Side-chain swaps in a minibinder against a Weeksellaceae DUF4136 domain-containing protein

Target sequence: MKNIGIFFLLFFLTSCNENKIIKNSIILKDPSDIYDFKNKVHSHFDIIGDGSKTRFYLTDKDWNYLEKSFIKNKIYDLKDKKIGFYTNSIDFGYALKIETKKEILTLKTEGLLSDKKGFLNDESQKYDKFVREVFSLANWRSEDSEFSKKQVDSMVKKYYSENY

Starting binder, 78 residues: SEQYYAAAYGLIVQVRDQGKITEEQFDQYVDILDQIADADGDEEKIAAVLERKRKQYGPEAVRVIERALKNADKMFDF

Here is the predicted structure of the unmutated complex.
């Protein structure tokens, strides 16, 4: 126990070295929005107007929740999987870039035109869940969020207690 | 690919849903994008569509579509 004191000071939450996400390494984007977690900037593109840049600030607890979700939803394993969802309309999904201890993951979903609903496979559903969590945290922690810090802390705690 | 044009279409739908364009502008933008998609990546056909639609709807409508396509392409470039 004491012979790994540096390890405890760093507070590594690891079940596997390859699954460890690098803090603040996430880039999440779609055609109109980029969420850069390293620079803490949400950039919005507007095809009609000027767009915007807004800052957002995750807490360390928020980051710990994302690390749990990354492991639980097996996002590292998606590098070897086909990711897709069924759509009968325009839906462009999300692109995700994440650094891990071993490698940089670049993940994209594909919209499959179909009358079916849902996801191509379970892995695709877990990808969507993770992306929505990333998206929601960035927006809730935005400097122009409609929610206070205390409200967001409560919403995040409730969500993760119910799902993890 | 189909996802590339779907992303550009989604940008147009977004600004309509936000009330930033009229229904007439929306119909014009969709018409341009549909004809570009029908050209199936043929650059000469696409250029011809853009020139024809610039005369039909004005340069601003074409500029909006060019911006939508450029931004849709950025989704796939890290």
């Amino acid at each position: 126990m004491k012979n790994i004191g540096i390890f405890f000071l760093l507070f590594f939450l690891t079940s596997c070295n390859e699954n460890k996400i690098i803090k603040n390494s996430i880039i999440l984007k779609d055609p109109s929005d980029i969420y850069d977690f390293k620079n803490k900037v949400h950039s919005h593109f507007d095809i009609i107007g000027d767009g915007s840049k807004t800052r957002f600030y995750l807490t360390d607890k928020d980051w710990n929740y994302l690390e749990k979700s990354f492991i639980k939803n097996k996002i590292y394993d998606l590098k070897d999987k086909k990711i897709g969802f069924y759509t009968n309309s325009i839906d462009f999904g999300y692109a995700l870039k994440i650094e891990t201890k071993k490698e940089i993951l670049t993940l994209k979903t594909e919209g499959l035109l179909s009358d079916k609903k849902g996801f191509l496979n379970d892995e695709s559903q877990k990808y969507d869940k993770f992306v929505r969590e990333v998206f929601s945290l960035a927006n809730w922690r935005s400097e122009d969020s409609e929610f206070s810090k205390k409200q967001v802390d409560s919403m995040v705690k409730k969500y993760y207690s119910e799902n993890y | 690919s189909e996802q590339y044009y779907a992303a550009a279409y989604g940008l147009i739908v977004q600004v309509r849903d936000q009330g930033k364009i009229t229904e007439e502008q929306f119909d014009q933008y969709v018409d341009i994008l549909d004809q570009i998609a029908d050209a199936d990546g043929d650059e000469e056909k696409i250029a011809a569509v853009l020139e024809r639609k610039r005369k039909q709807y004005g340069p601003e409508a074409v500029r909006v579509i060019e911006r939508a396509l450029k931004n849709a392409d950025k989704m796939f470039d890290f």

The site spanned strands and loops of the target. Binder helices 1 and 4 met the target loop from F45 to G49 and the region around target P31, while helix 1 also reached target I90 and F92. Binder K20 formed a salt bridge with target D46, and the binder's last residue, F78, lay across the strands.

All structures and outcomes here were computed from models of the binding interface, and none was measured. Each mutant was compared with its parent, the best design up to that point.

1. Y29I/F78M was predicted to bind worse, and the starting design remained the parent. Binder Y29, in helix 2, had only grazed target I48, whereas F78 had rested against target I27, K29, A95, L96, K97, T106 and K108. The mutant could not be placed reliably on the target. Losing the well-connected ring at 78 was a plausible cause, but the two swaps were not separated.

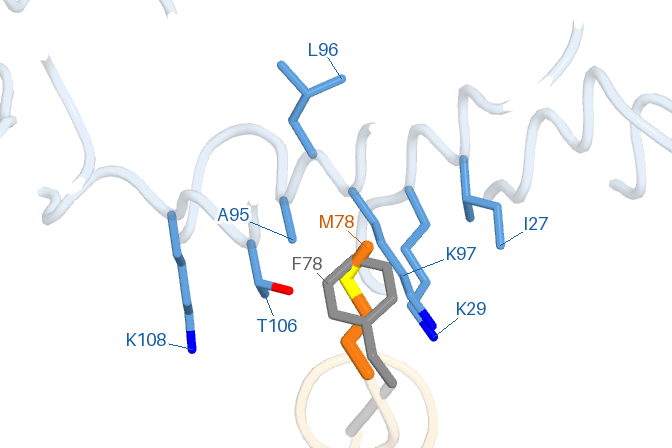
Binder F78M, with the old side chain in gray, the new one in orange, and target I27, K29, A95, L96, K97, T106 and K108 in blue. Each close-up shows one of several predicted models, with close polar atoms joined by dashes; a bond that most other predictions lack is treated as absent in the text.

2. F78W left predicted binding about the same and was not kept. Tryptophan covered the same target strand residues as phenylalanine, except K108. Elsewhere, binder A68 gained contact with target I47, while binder R67 lost target F45 and its hydrogen bonds to the backbone of D46 and G49. The strand surface seemed to accept a larger aromatic without rewarding it.

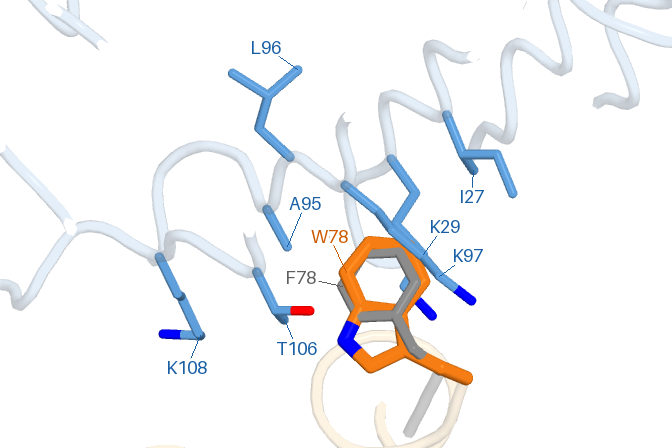
Binder F78W with target I27, K29, A95, L96, K97, T106 and K108.

3. L11F was predicted to be harmful and was dropped. In the parent, this helix 1 leucine sat among target P31, S32 and I47, bridging two loops. The phenylalanine mutant gave no trustworthy binding arrangement, so its contacts were unknown. A rigid ring may have been too bulky for the space.

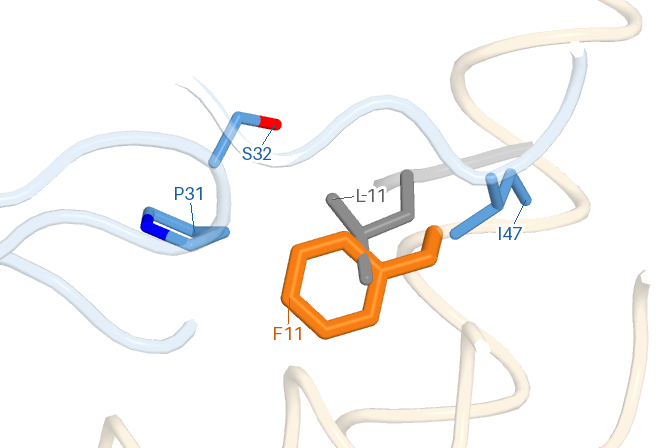
Binder L11F with target P31, S32 and I47.

4. K74R made predicted binding stronger, and this mutant became the parent. Both residues at this helix 4 position made a backbone hydrogen bond to target K29, but arginine also lay against target F45. Its flat guanidinium group suits an aromatic neighbour, which may explain the gain. Nearby, binder A68 met target I47 and binder N71 bonded to the F45 backbone, while binder R67 gave up F45 and its bonds to target D46 and G49.

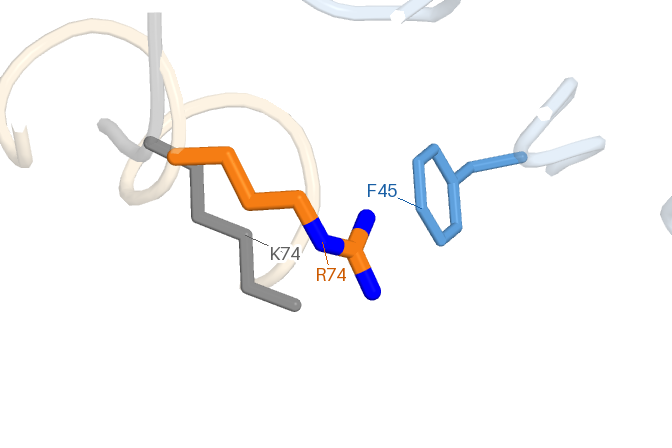
Binder K74R beside target F45.

5. Y9L/P59A was predicted to be harmless but no help, so the parent stayed. Binder Y9, in helix 1, had touched target I90, and leucine made no lasting contact in its place. Position 59, in helix 4, had no persistent target contact as either proline or alanine. This suggested that the Y9 contact contributed little, although the swaps could have offset each other.

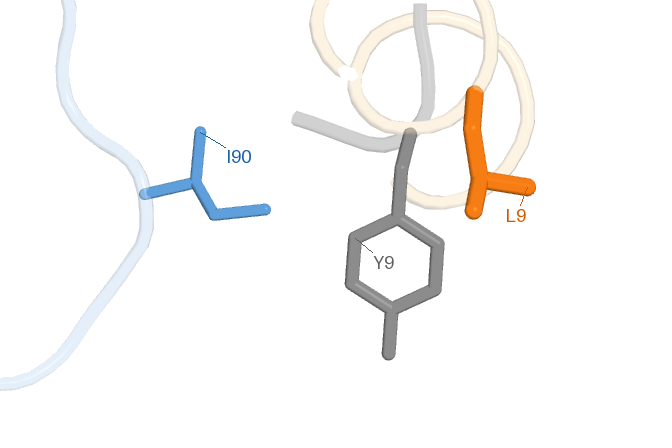
Binder Y9L beside target I90.

6. R67K/D77S was predicted to bind better, and both swaps were carried forward. In helix 4, lysine still leaned on target I47, but its hydrogen bond went to the backbone of target G49, where arginine's had gone to I47. In the binder's tail, serine kept aspartate's backbone bond to target K29. Binder N71 gained target P31 and binder R74 gained target I34, while binder L11 lost I47. Helix 4 may have settled more snugly, though neither swap could be credited alone.

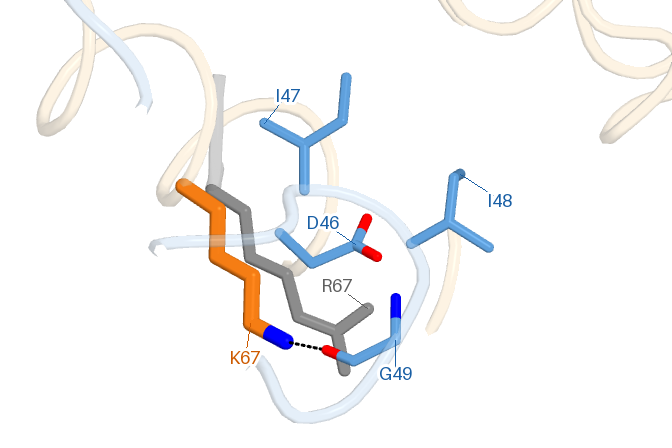
Binder R67K along target D46, I47, I48 and G49.

7. R74E weakened predicted binding and was set aside. Glutamate retained the backbone bond to target K29 but lacked arginine's contacts with target I34 and F45. Binder N71 also lost target P31 and its bond to F45, and new helix 1 contacts did not compensate. The shorter side chain probably could not span this patch, and the reversed charge may have contributed.

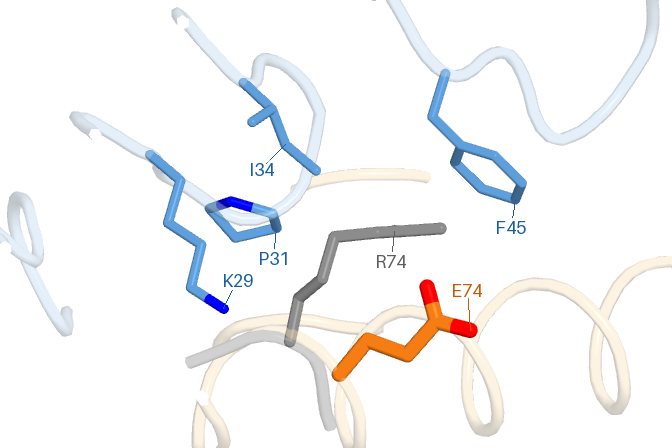
Binder R74E with target K29, P31, I34 and F45.

8. A68V/R74K was expected to be a much weaker binder and was discarded. Valine, in helix 4, touched target I47 as alanine had, while lysine kept the bond to target K29 but lost I34 and F45. Binder V15 and V64 both came away from target I48, although new hydrogen bonds formed to target S32 and D46. Mutant 4 suggested that removing arginine explained part of the drop, and the bulkier valine may have added to it by displacing the helix.

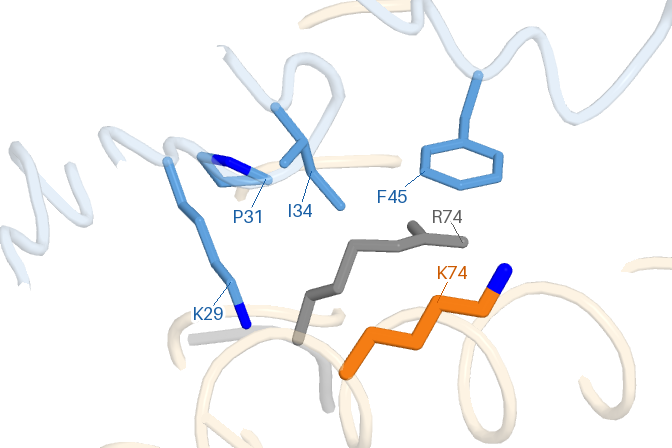
Binder R74K with target K29, P31, I34 and F45.

9. V15F was predicted to bind far worse, leaving the parent unchanged. The helix 1 valine had nestled against target I47 and I48, and phenylalanine touched both of these as well as D46. The contacts alone did not explain the loss. Possibly the ring crowded the loop or shielded the charged aspartate from water.

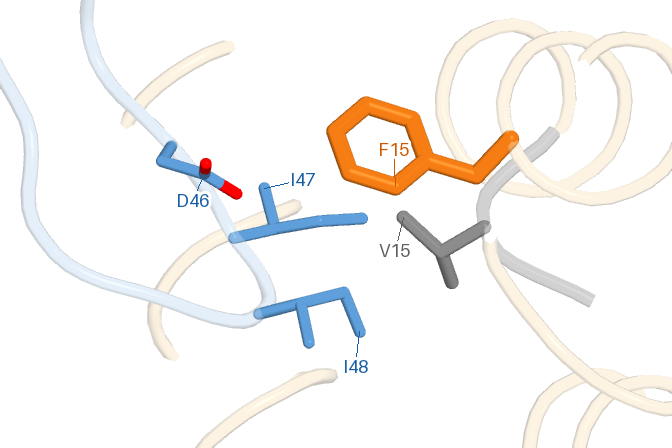
Binder V15F against target D46, I47 and I48.

10. N71Q gave weaker predicted binding and was not retained. From helix 4, asparagine had touched target P31 and hydrogen-bonded to the backbone of both P31 and F45. Glutamine bonded to target P31 and I47 and only rested against F45, while binder V64 gained contact with I47. The extra methylene apparently moved the amide to a less favorable position between the loops.

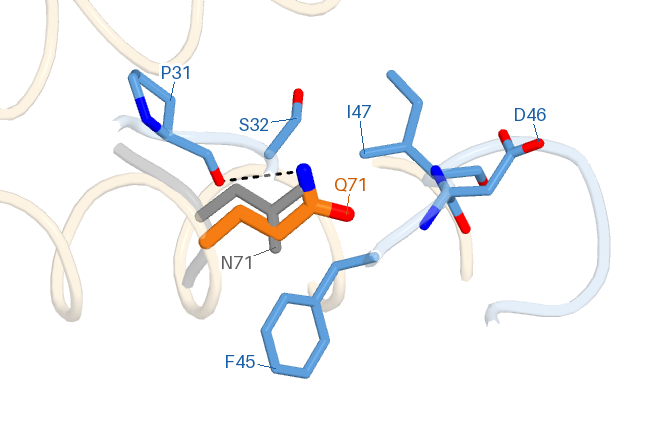
Binder N71Q among target P31, S32, F45, D46 and I47.

11. M75Y was predicted to be helpful and gave the new parent. Near the end of helix 4, methionine had contacted target D30, P31 and Y94, with a backbone bond to K108. Tyrosine kept D30 and P31, left Y94, and lay against target K29, F92, A95 and K108, with the backbone bond now going to K29. Binder A6 also gained F92, and binder L11 and V64 gained target I47, though binder N71 lost P31. The broad ring probably filled the junction of strands and loops more completely.

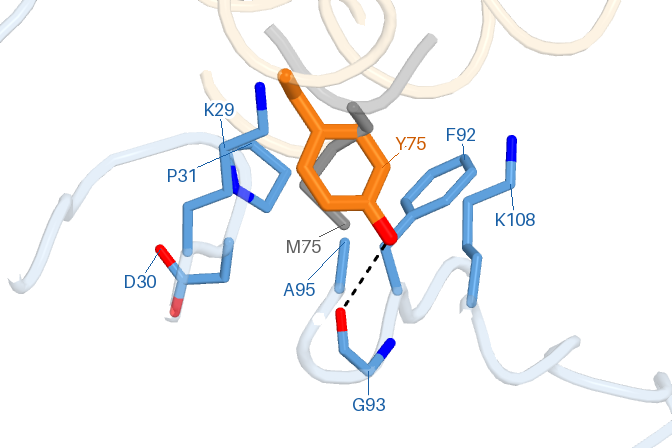
Binder M75Y with target K29, D30, P31, F92, G93, A95 and K108.

12. K67Y made predicted binding much weaker, so lysine stayed. Tyrosine still touched target I47 but did not replace the hydrogen bond to the backbone of target G49. Binder N71 also lost its bond to target F45, and binder F76 left target F92. Arginine and lysine had each bonded to this loop's backbone, which suggested that a flexible, positively charged donor suited it better than a stiff ring.

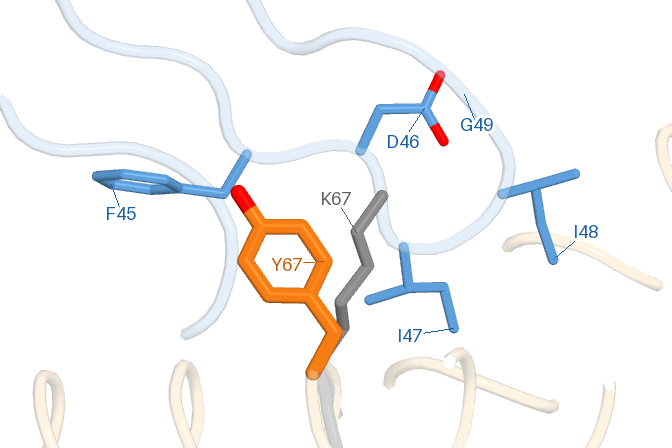
Binder K67Y along the target loop from F45 to G49.

13. R74K/Y75M was expected to be a far weaker binder and was rejected. Lysine again lacked the contacts with target I34 and F45. Methionine held target K29, D30, P31 and F92 but lost A95, K108 and the backbone bond to K29, and binder N71 no longer bonded to F45. Each swap undid an earlier single gain, so both probably contributed, in unknown shares.

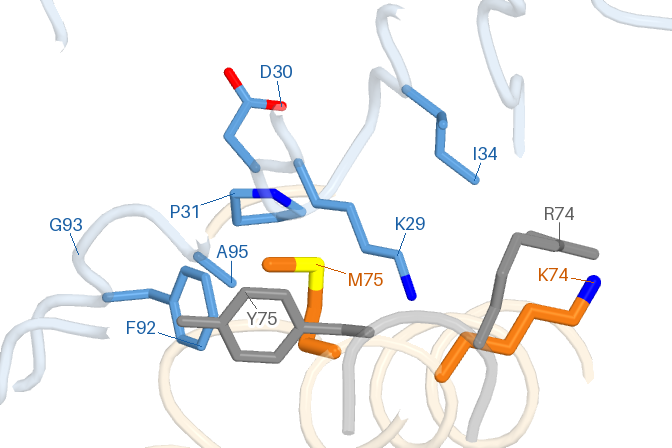
Binder R74K and Y75M with target K29, D30, P31, I34, F92, G93 and A95.

14. Y29L/R74W was predicted to be very harmful, and neither swap was kept. Leucine lost the helix 2 tyrosine's glancing contact with target I48. Tryptophan preserved the backbone bond to target K29 and the contact with F45, but missed I34. Touching F45 may not have been enough without arginine's reach or charge. However, binder Y29 was never swapped alone, and its loss could have disturbed the binder's own fold.

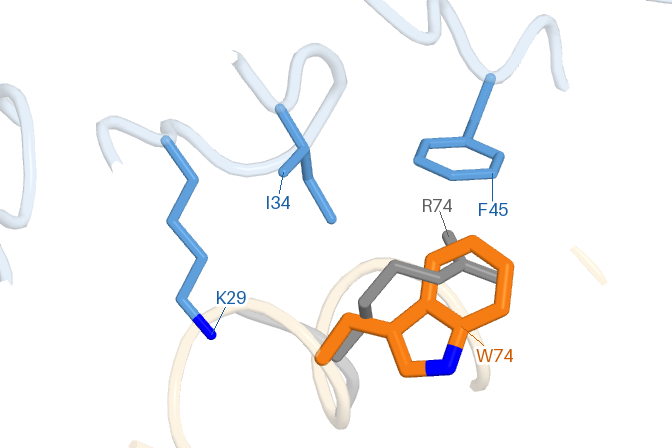
Binder R74W with target K29, I34 and F45.

15. L11M made no appreciable difference to predicted binding, and leucine was retained. Methionine contacted target P31 and I47 just as leucine did. Together with mutant 3, this suggested that the position accepted a medium-sized, non-aromatic hydrophobic side chain more readily than a ring.

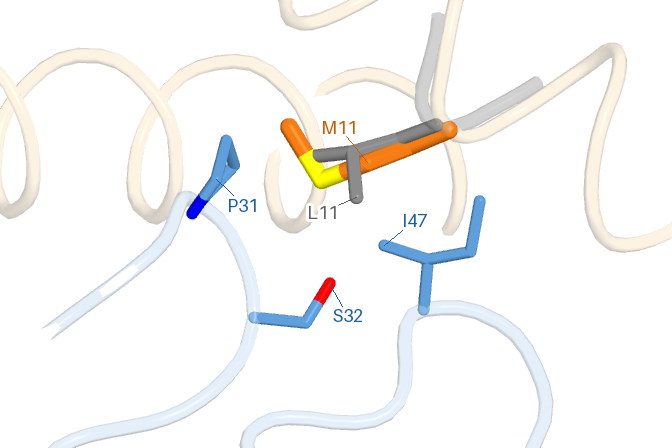
Binder L11M with target P31, S32 and I47.

16. I21M was predicted to bind worse and was not adopted. Isoleucine, in the binder loop after helix 1, had sat against target I48, whereas methionine found no stable partner. Binder L11 also lost target I47. The branched, less mobile isoleucine probably held this edge of the interface more firmly.

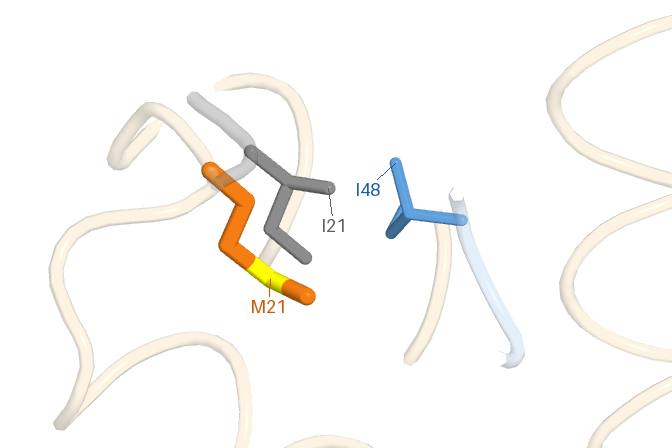
Binder I21M beside target I48.

The best design was mutant 11, which carried R67K/K74R/M75Y/D77S. It was predicted to bind far better than the starting design, and its interface was modelled with confidence.

Final sequence: SEQYYAAAYGLIVQVRDQGKITEEQFDQYVDILDQIADADGDEEKIAAVLERKRKQYGPEAVRVIEKALKNADRYFSF

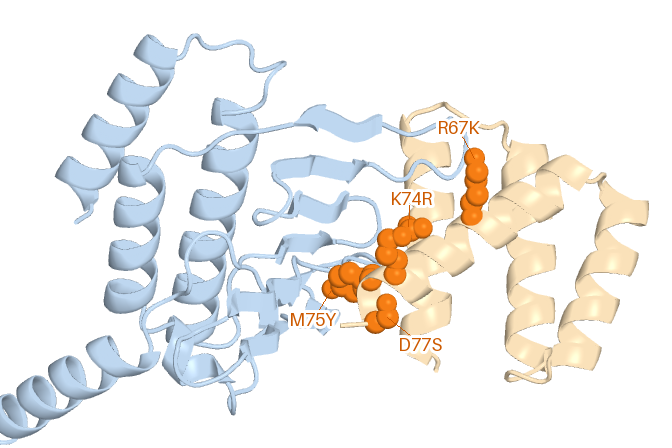
The final complex, with the target in pale blue, the binder in pale orange and the side chains changed by R67K/K74R/M75Y/D77S as orange spheres.

Against this target, the predictions most clearly favored two residues on binder helix 4: arginine at 74, reaching target I34 and F45, and tyrosine at 75, spreading over target P31, F92 and the adjoining strands. They also favored hydrogen-bond donors matched to the backbone of the target's F45 to G49 loop, namely asparagine at binder 71 and lysine at 67, the latter introduced only together with serine at 77. Target I47 and I48 were best met by compact aliphatic side chains, with leucine or methionine at binder 11, valine at 15 and isoleucine at 21. On the strands, phenylalanine and tryptophan served about equally at binder 78.

The predictions disfavored aromatic rings at binder 11, 15 and 67, a longer amide at 71, methionine at 21 and every tested mutant that replaced R74. They rewarded a broad ring at 75, but around target I47 and I48 they favored a close fit over added bulk.